Scientist: The surface this nanobody covers is mostly helical, with an adjoining strand and loop near the start of the chain. It belongs to a Gp49-like PF05973 family protein from Selenomonas.

The target sequence is: MNPVYEILMTEEVDDYIASLDEHAMTNKEAKQQLKRLYYQLELLEQLGTRAPKKICRYLRDDLWELRPGDDRIIFFVWQNGTIVLLHTFSKKSQKTPVQEIRTALRKKQQWEKDFSSR

The starting nanobody is: QVQLQESGGGLVQAGGSLRLSCAASGYTLSIHPVGWYRQAPGKEREFVAAISPGGSTDYADSVKGRFTISRDNAKNTVYLQMNSLKPEDTAVYYCAALSWITDEWAYWGQGTQVTVSS

A model of the two together, with the target as the first chain:
């Protein structure tokens, strides 16, 4: 039996998804990306970081990345059973830029400060 | 162990209003399409309304303008506001969540009875 993970997200990631949803109404590429993203989020919900390596990879400093198409979402596992989606960016290469990792770490620290123990 | 639970049903006079709630545990409703279906005695279950994770909505023709589906992500709950109720709206109302993995309405609540009297 697989654990079920709660998915939470920062305003940035929520805005990214909302924008995709808006564009998906009239754009086939956006619709495909949105479905790909939600498929991967459901795998994350069911498996957490045990999701297949092609969609979920460890980075460093307790950060992970989800890989929907040409976009990336950096997340961490917060408390037992909760995954927080922190930061999103479009990839330009196979390596995650240090700048994106630094941004995600700052957002992780802010999340932990704002939402101490649930 | 995904669970969906409907509430808010009851007996109401024609022209009245009810608000149904669908609360989830073990499942993050903000990343899944959520729908309402209804089934009257002797009839097949029929679509009523749905809301996407991004907030886009869809309604059966028979309820457009009278029913409003909405989502409260903080409470992990979806609502169906039913106004201008008619005896024809009498049914058991079910909420359901779509699985992106199977592309099917995979999880269903037990239902809540709505009875509209003349």
């Amino acid at each position: 039996m697989n654990p079920v993970y709660e998915i939470l997200m920062t305003e940035e990631v929520d805005d990214y998804i909302a924008s995709l949803d808006e564009h998906a109404m009239t754009n086939k590429e956006a619709k495909q990306q949105l479905k790909r993203l939600y498929y991967q989020l459901e795998l994350l919900e069911q498996l957490g970081t045990r999701a297949p390596k092609k969609i979920c990879r460890y980075l460093r400093d307790d950060l992970w990345e989800l890989r929907p198409g040409d976009d990336r979402i950096i997340f961490f596992v917060w408390q037992n059973g909760t995954i927080v989606l922190l930061h999103t960016f479009s990839k330009k290469s196979q390596k995650t830029p240090v700048q994106e990792i630094r941004t995600a770490l700052r957002k992780k620290q802010q999340w932990e400060k704002d939402f101490s123990s649930r | 162990q995904v669970q969906l639970q409907e509430s808010g049903g009851g007996l109401v006079q024609a022209g009245g209003s009810l608000r149904l709630s669908c609360a989830a545990s073990g499942y993050t409703l903000s990343i899944h399409p959520v729908g309402w279906y209804r089934q009257a005695p002797g009839k097949e279950r029929e679509f009523v309304a749905a809301i996407s994770p991004g907030g886009s909505t869809d309604y059966a023709d028979s309820v457009k303008g009278r029913f409003t589906i909405s989502r409260d992500n903080a409470k992990n709950t979806v609502y169906l506001q039913m106004n201008s109720l008619k005896p024809e709206d009498t049914a058991v109302y079910y909420c359901a969540a779509l699985s992106w993995i199977t592309d099917e309405w995979a999880y269903w609540g037990q239902g809540t009875q709505v009875t509209v009297s003349s």

Numbering is sequential along each chain, with no antibody scheme. How does the binder sit?

Colleague: The structures and outcomes here are computed predictions, plausible but unconfirmed by measurement. In the binder's CDR1 loop, T28 and H32 hydrogen-bond to target E45, and I31 rests against target Y38 and L41. In CDR2, P53 meets the same tyrosine. In CDR3, S99 and the backbone of W100 and I101 hydrogen-bond to target E42.

Scientist: How would T28I+I101D change the binder's engagement with the target?

Colleague: It is predicted to weaken engagement greatly, so the starting design stays. Binder T28 hydrogen-bonds to target E45 and the I7 backbone, while binder I101 lies against target Y39, E42 and L43. The variant has no reliable placement. Losing the hydroxyl could hurt, as could putting an acid beside target E42.

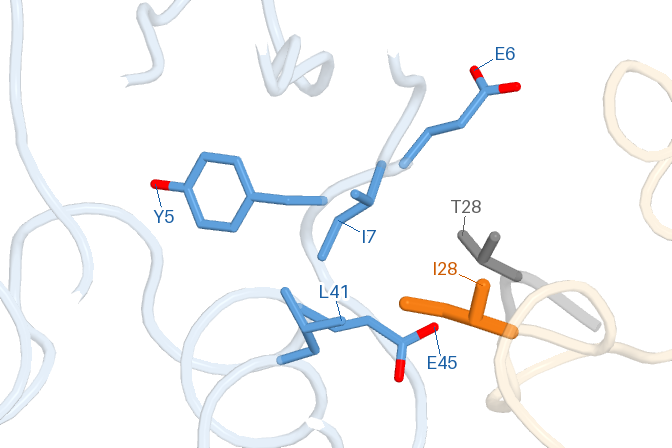
T28I near target I7, L41 and E45, with the old side chain gray, the new one orange and target residues blue. The close-ups each come from a single predicted structure, whose polar contacts are dashed; the discussion ignores those that don't recur across predictions.

Scientist: Is binding lower or higher after Y27N+S56R?

Colleague: Higher, by prediction, making this the best design so far. In CDR2, S56 only grazes the target, whereas arginine forms a salt bridge with target D21 and lies against M25. Binder N27 gives up tyrosine's hydrogen bond to target E42 and touches V4. The charge pair is a plausible cause, though this step doesn't separate the mutations.

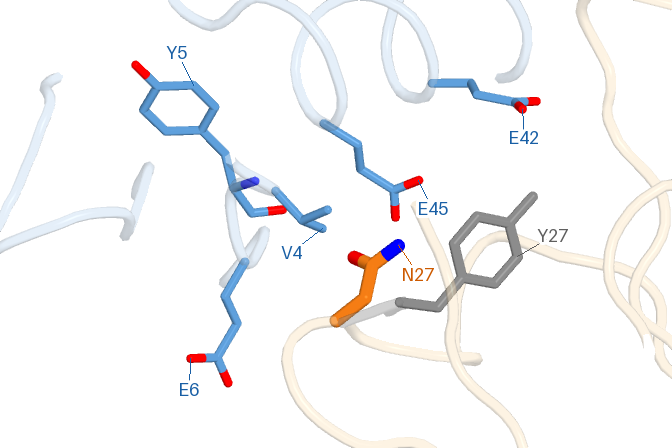
Y27N beside target V4, E42 and E45.

Scientist: Is the G54K variant worse at binding than the best design so far?

Colleague: No, it is predicted to be better, and it carries forward. Glycine in CDR2 hardly reaches target D21. Lysine extends along target I17, A18 and D21 and forms a salt bridge with D14, so it probably helps by covering unused helix surface.

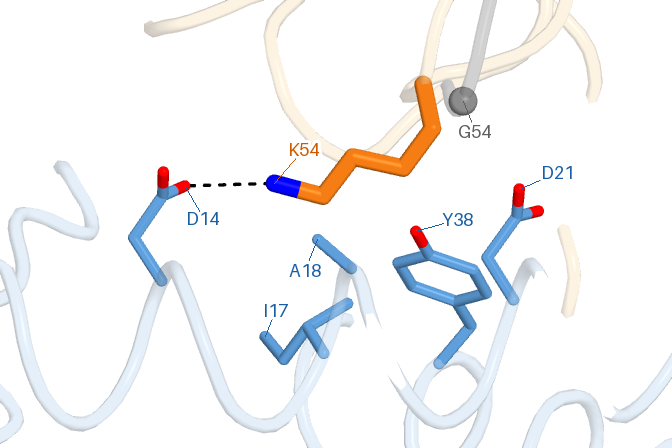
G54K with target D14, I17, A18 and D21.

Scientist: Is H32D+S99D a weaker or stronger partner?

Colleague: Far weaker, the prediction suggests. Binder H32 and S99 hydrogen-bond to target E45 and E42, respectively. No dependable bound arrangement emerges with the aspartates, but repulsion from those glutamates is a reasonable inference.

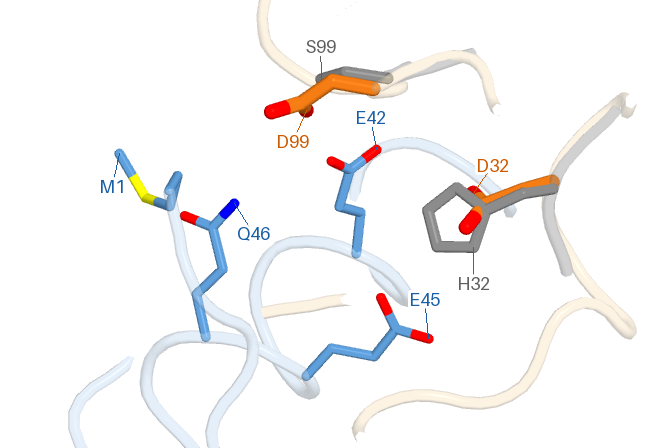
H32D+S99D laid onto the earlier design's pose, near target E42, E45 and Q46.

Scientist: What would P53L+W100L do to engagement?

Colleague: It weakens modelled engagement sharply. Both leucines still touch target Y38, but binder position 100 loses target K35. The binder shifts, gaining backbone hydrogen bonds near the target's N-terminus while its K54 parts from target D14. Losing either proline's rigidity or tryptophan's broad ring might cause that.

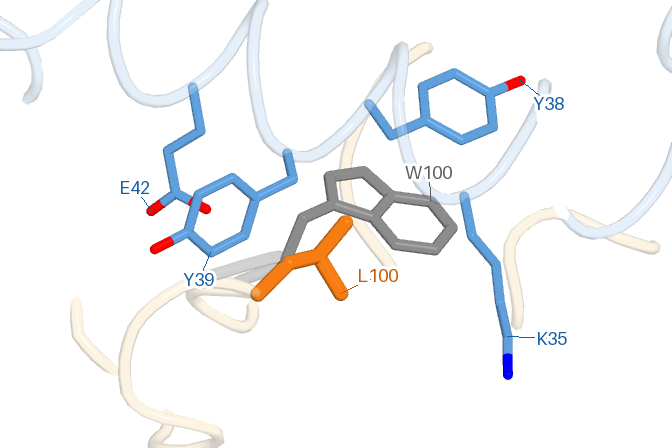
W100L beside target K35, Y38, Y39 and E42.

Scientist: Does binding go down or up with N27R+Y107L?

Colleague: Neither; predicted binding is essentially the same, so the pair isn't kept. Binder R27 adds a salt bridge to target E6 and a hydrogen bond to the V4 backbone. In CDR3, position 107 trades its hydrogen bond to target E42 for contact with M1. These changes may cancel, or each may matter little.

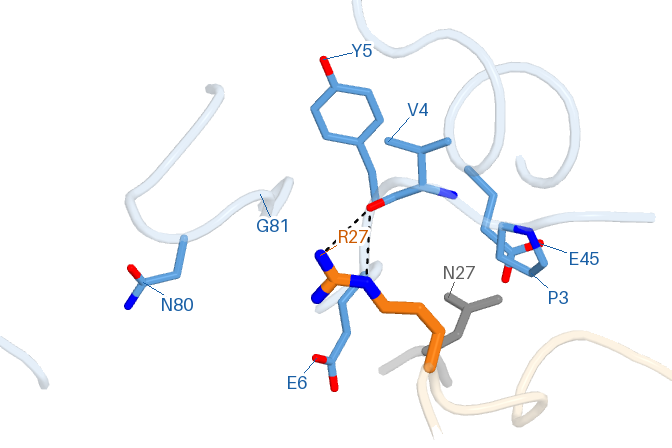
N27R near target P3, V4 and E6.

Scientist: Does W100Y+I101R bind worse than the best design so far?

Colleague: Yes, it is expected to be far worse. Binder Y100 keeps target Y38 but exchanges K35 for Y39, and binder R101 touches the same residues as isoleucine. Such similar contacts don't explain so large a drop. The smaller ring may contribute, or the cost of placing a charge against target L43.

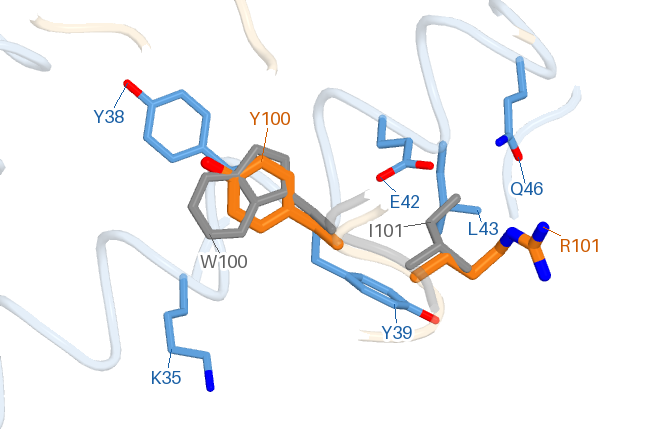
W100Y+I101R with target K35, Y38, Y39, E42 and L43.

Scientist: Does N27Y+W100Y make a weaker or stronger partner?

Colleague: Weaker, as modelled. Binder position 27 touches target P3 either way, while Y100 again swaps target K35 for Y39. Elsewhere, binder Y107 loses its hydrogen bond to target E42. Tyrosine may be an incomplete substitute for tryptophan, though neither mutation is isolated.

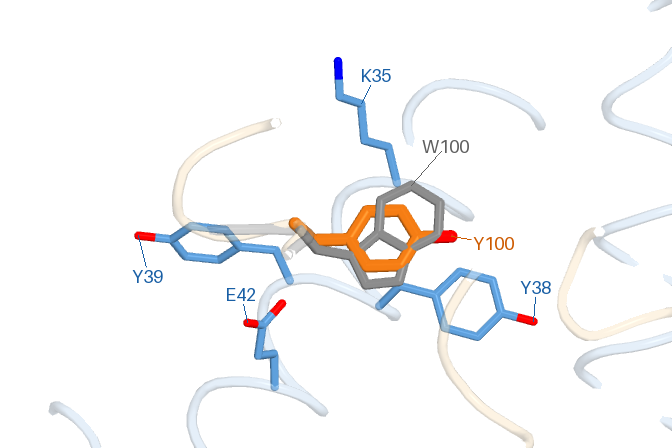
W100Y beside target K35, Y38 and Y39.

Scientist: How would I31L+I101T alter engagement?

Colleague: It leaves predicted engagement about unchanged, and neither is retained. Binder L31 keeps target L41 and gains I7, leaving Y38, E42 and E45. Binder T101 preserves isoleucine's packing and hydrogen-bonds to target E42. Threonine is uncharged and branched like isoleucine, which may be why it fits.

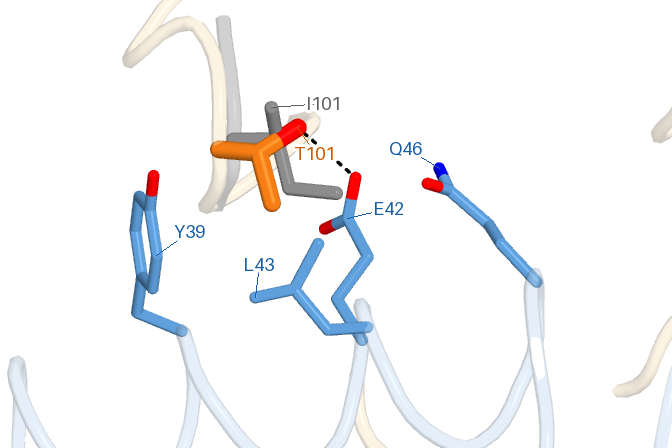
I101T among target Y39, E42 and L43.

Scientist: Is binding lower or higher after H32V+S99G?

Colleague: Much lower in the prediction. Neither valine nor glycine can supply the side-chain hydrogen bonds that binder H32 and S99 make to target E45 and E42. Glycine may also loosen CDR3. The variant can't be placed with confidence, so these remain inferences.

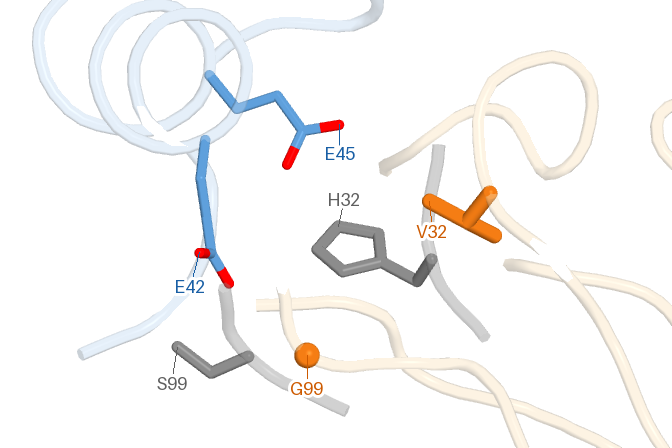
H32V+S99G facing target E42 and E45.

Scientist: Is S99A+Y107V worse at binding than the best design so far?

Colleague: No, it is computed to be about equivalent, and isn't adopted. Both binder positions lose their hydrogen bonds to target E42 and touch M1 instead. Those hydroxyls therefore look dispensable, which points to histidine loss or glycine's flexibility in the previous step.

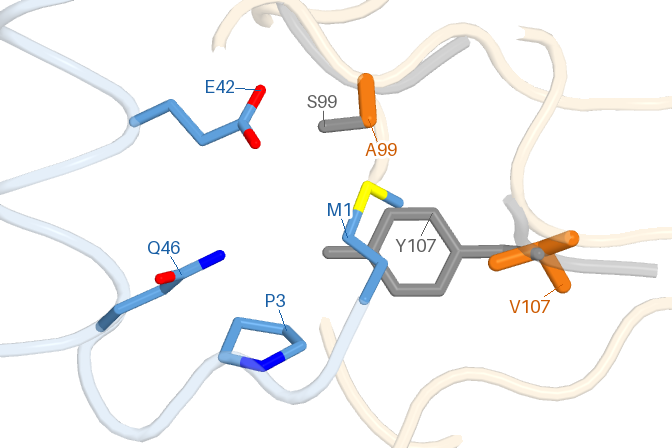
S99A+Y107V near target M1, P3 and E42.

Scientist: Is N27Y+W100L a weaker or stronger partner?

Colleague: Much weaker, it appears from the prediction. Binder L100 keeps target Y38 and its backbone bond to target E42, but loses K35. This variant differs from N27Y+W100Y only at position 100 and falls further, suggesting that an aromatic face suits this patch of helix better than leucine does.

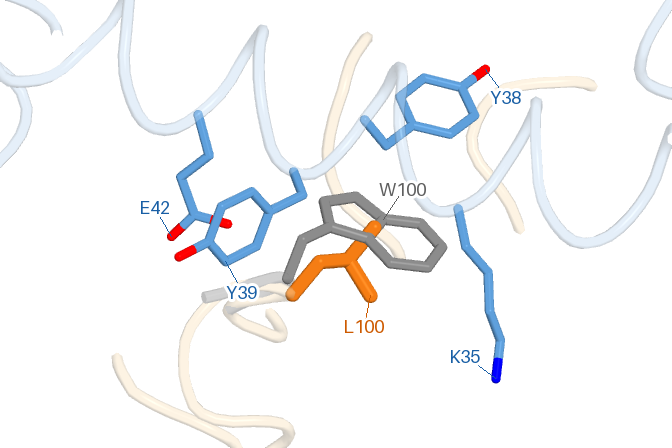
W100L with target K35, Y38 and E42.

Scientist: How would K54Q change engagement?

Colleague: Modelled engagement is about unchanged, so lysine stays. Glutamine loses the salt bridge to target D14 and contact with I17, yet still lies against A18 and D21. The gain over glycine may thus owe more to packing than to charge.

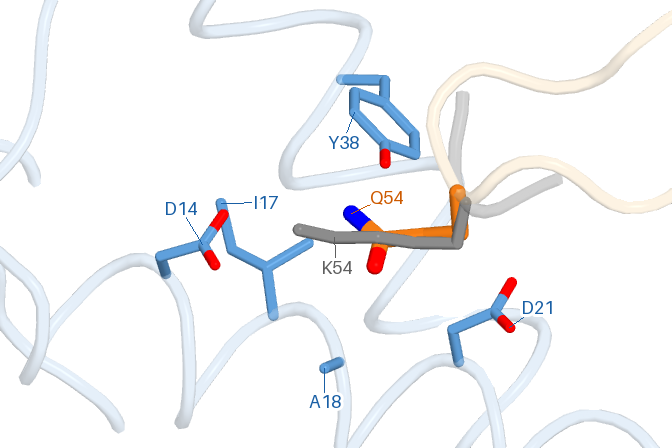
K54Q near target D14, I17, A18 and D21.

Scientist: Does binding fall or rise with S30R+I31L?

Colleague: Neither, by prediction, and the pair is left behind. In CDR1, S30 only brushes target I7, while arginine forms a salt bridge with target E6. Binder L31 again moves toward target I7, and binder T28 loses contact with target E6. As before, pairing a charge with that glutamate brings no evident net gain.

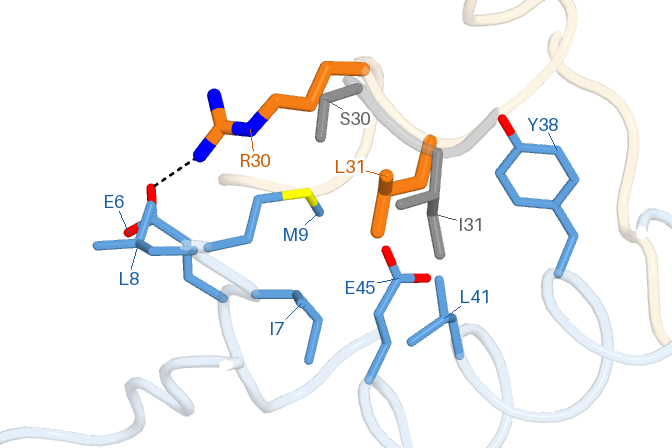
S30R+I31L with target E6, I7, Y38 and L41.

Scientist: Is N27D+Y107H worse than the best design so far?

Colleague: No, its expected binding is equivalent, so nothing is replaced. Binder N27 touches target P3 and binder Y107 hydrogen-bonds to target E42, whereas neither replacement holds a lasting contact. Both positions seem peripheral.

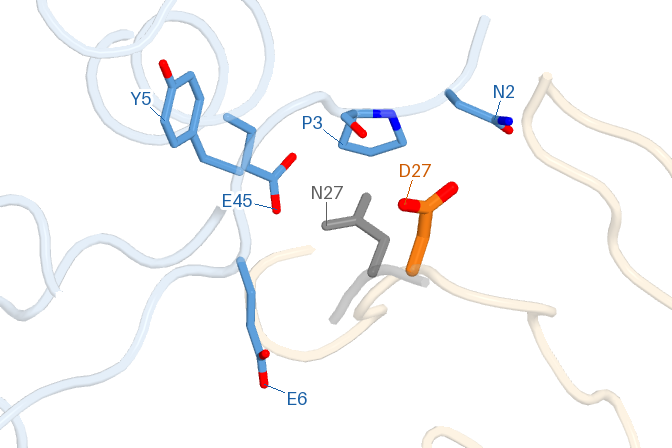
N27D near target P3, Y5 and E6.

Scientist: Does R56L give a weaker or stronger partner?

Colleague: Weaker, as computed. Leucine scarcely reaches target D21, losing the salt bridge and the contact with M25. This lone mutation shows that arginine contributes, probably through its length and positive charge.

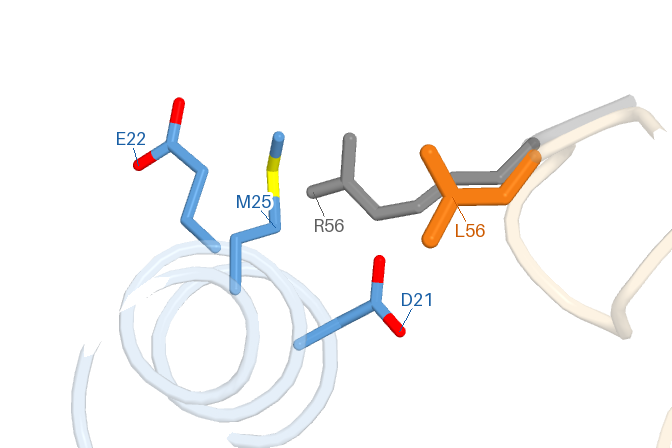
R56L beside target D21, E22 and M25.

Scientist: What does S99I+I101Y do to engagement?

Colleague: It is predicted to weaken it greatly. Binder I99 loses serine's hydrogen bond to target E42, and binder Y101 keeps target Y39 but no longer packs against E42 or L43. Since alanine at 99 is tolerated without that bond, excess bulk at either position is the likelier explanation.

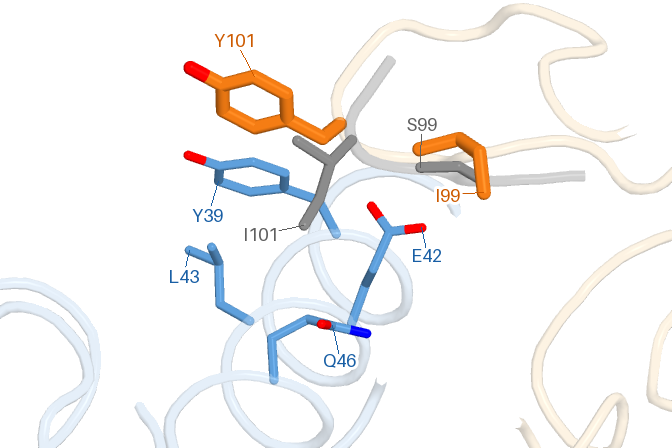
S99I+I101Y among target Y39, E42 and L43.

Scientist: Is binding lower or higher after N27Y+T28Y?

Colleague: Higher in the prediction, and both carry forward. Binder T28 touches target E6 and I7, whereas Y28 spreads along target V4, Y5 and E6. Binder Y27 leaves target P3 and only skims E42. The ring at 28 plausibly helps by covering the loop and strand, though its effect isn't isolated.

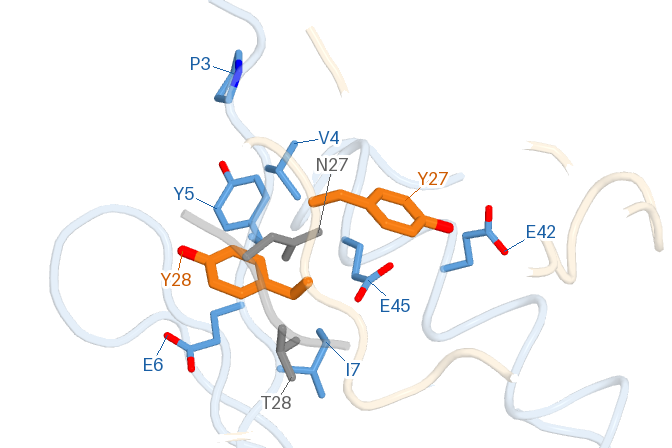
N27Y+T28Y with target P3, V4, Y5, E6 and E42.

Scientist: Which design is best overall?

Colleague: That one, with a confident modelled interface and far better predicted binding than the start. It carries T28Y+G54K+S56R, with position 27 back to its original tyrosine.

Its sequence is: QVQLQESGGGLVQAGGSLRLSCAASGYYLSIHPVGWYRQAPGKEREFVAAISPKGRTDYADSVKGRFTISRDNAKNTVYLQMNSLKPEDTAVYYCAALSWITDEWAYWGQGTQVTVSS

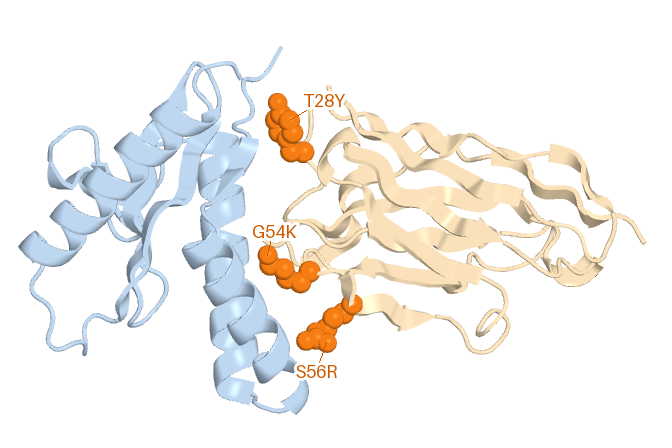
The final complex, with the target pale blue, the binder pale orange and side chains that differ from the start as orange spheres.

Scientist: So what does this target want from a binder?

Colleague: The predictions favor a core on the helix bearing target Y38, E42 and E45. On the binder, that means histidine at 32 to hydrogen-bond with target E45, an aliphatic side chain at 31, tryptophan at 100, and compact isoleucine or threonine at 101, with the CDR3 backbone bonding to target E42. Serine or alanine suits 99, and proline is the safer choice at 53.

Around that core, they favor arginine at binder 56 for target D21, a long side chain such as lysine or glutamine at 54, and tyrosine at 28, seen only alongside Y27. Binder positions 27 and 107 look permissive.

They disfavor leucine at 56. With less certainty, because the mutations come in pairs, they also argue against acids facing target E42 and E45, a smaller side chain at binder 100, and bulky replacements at 99 or 101.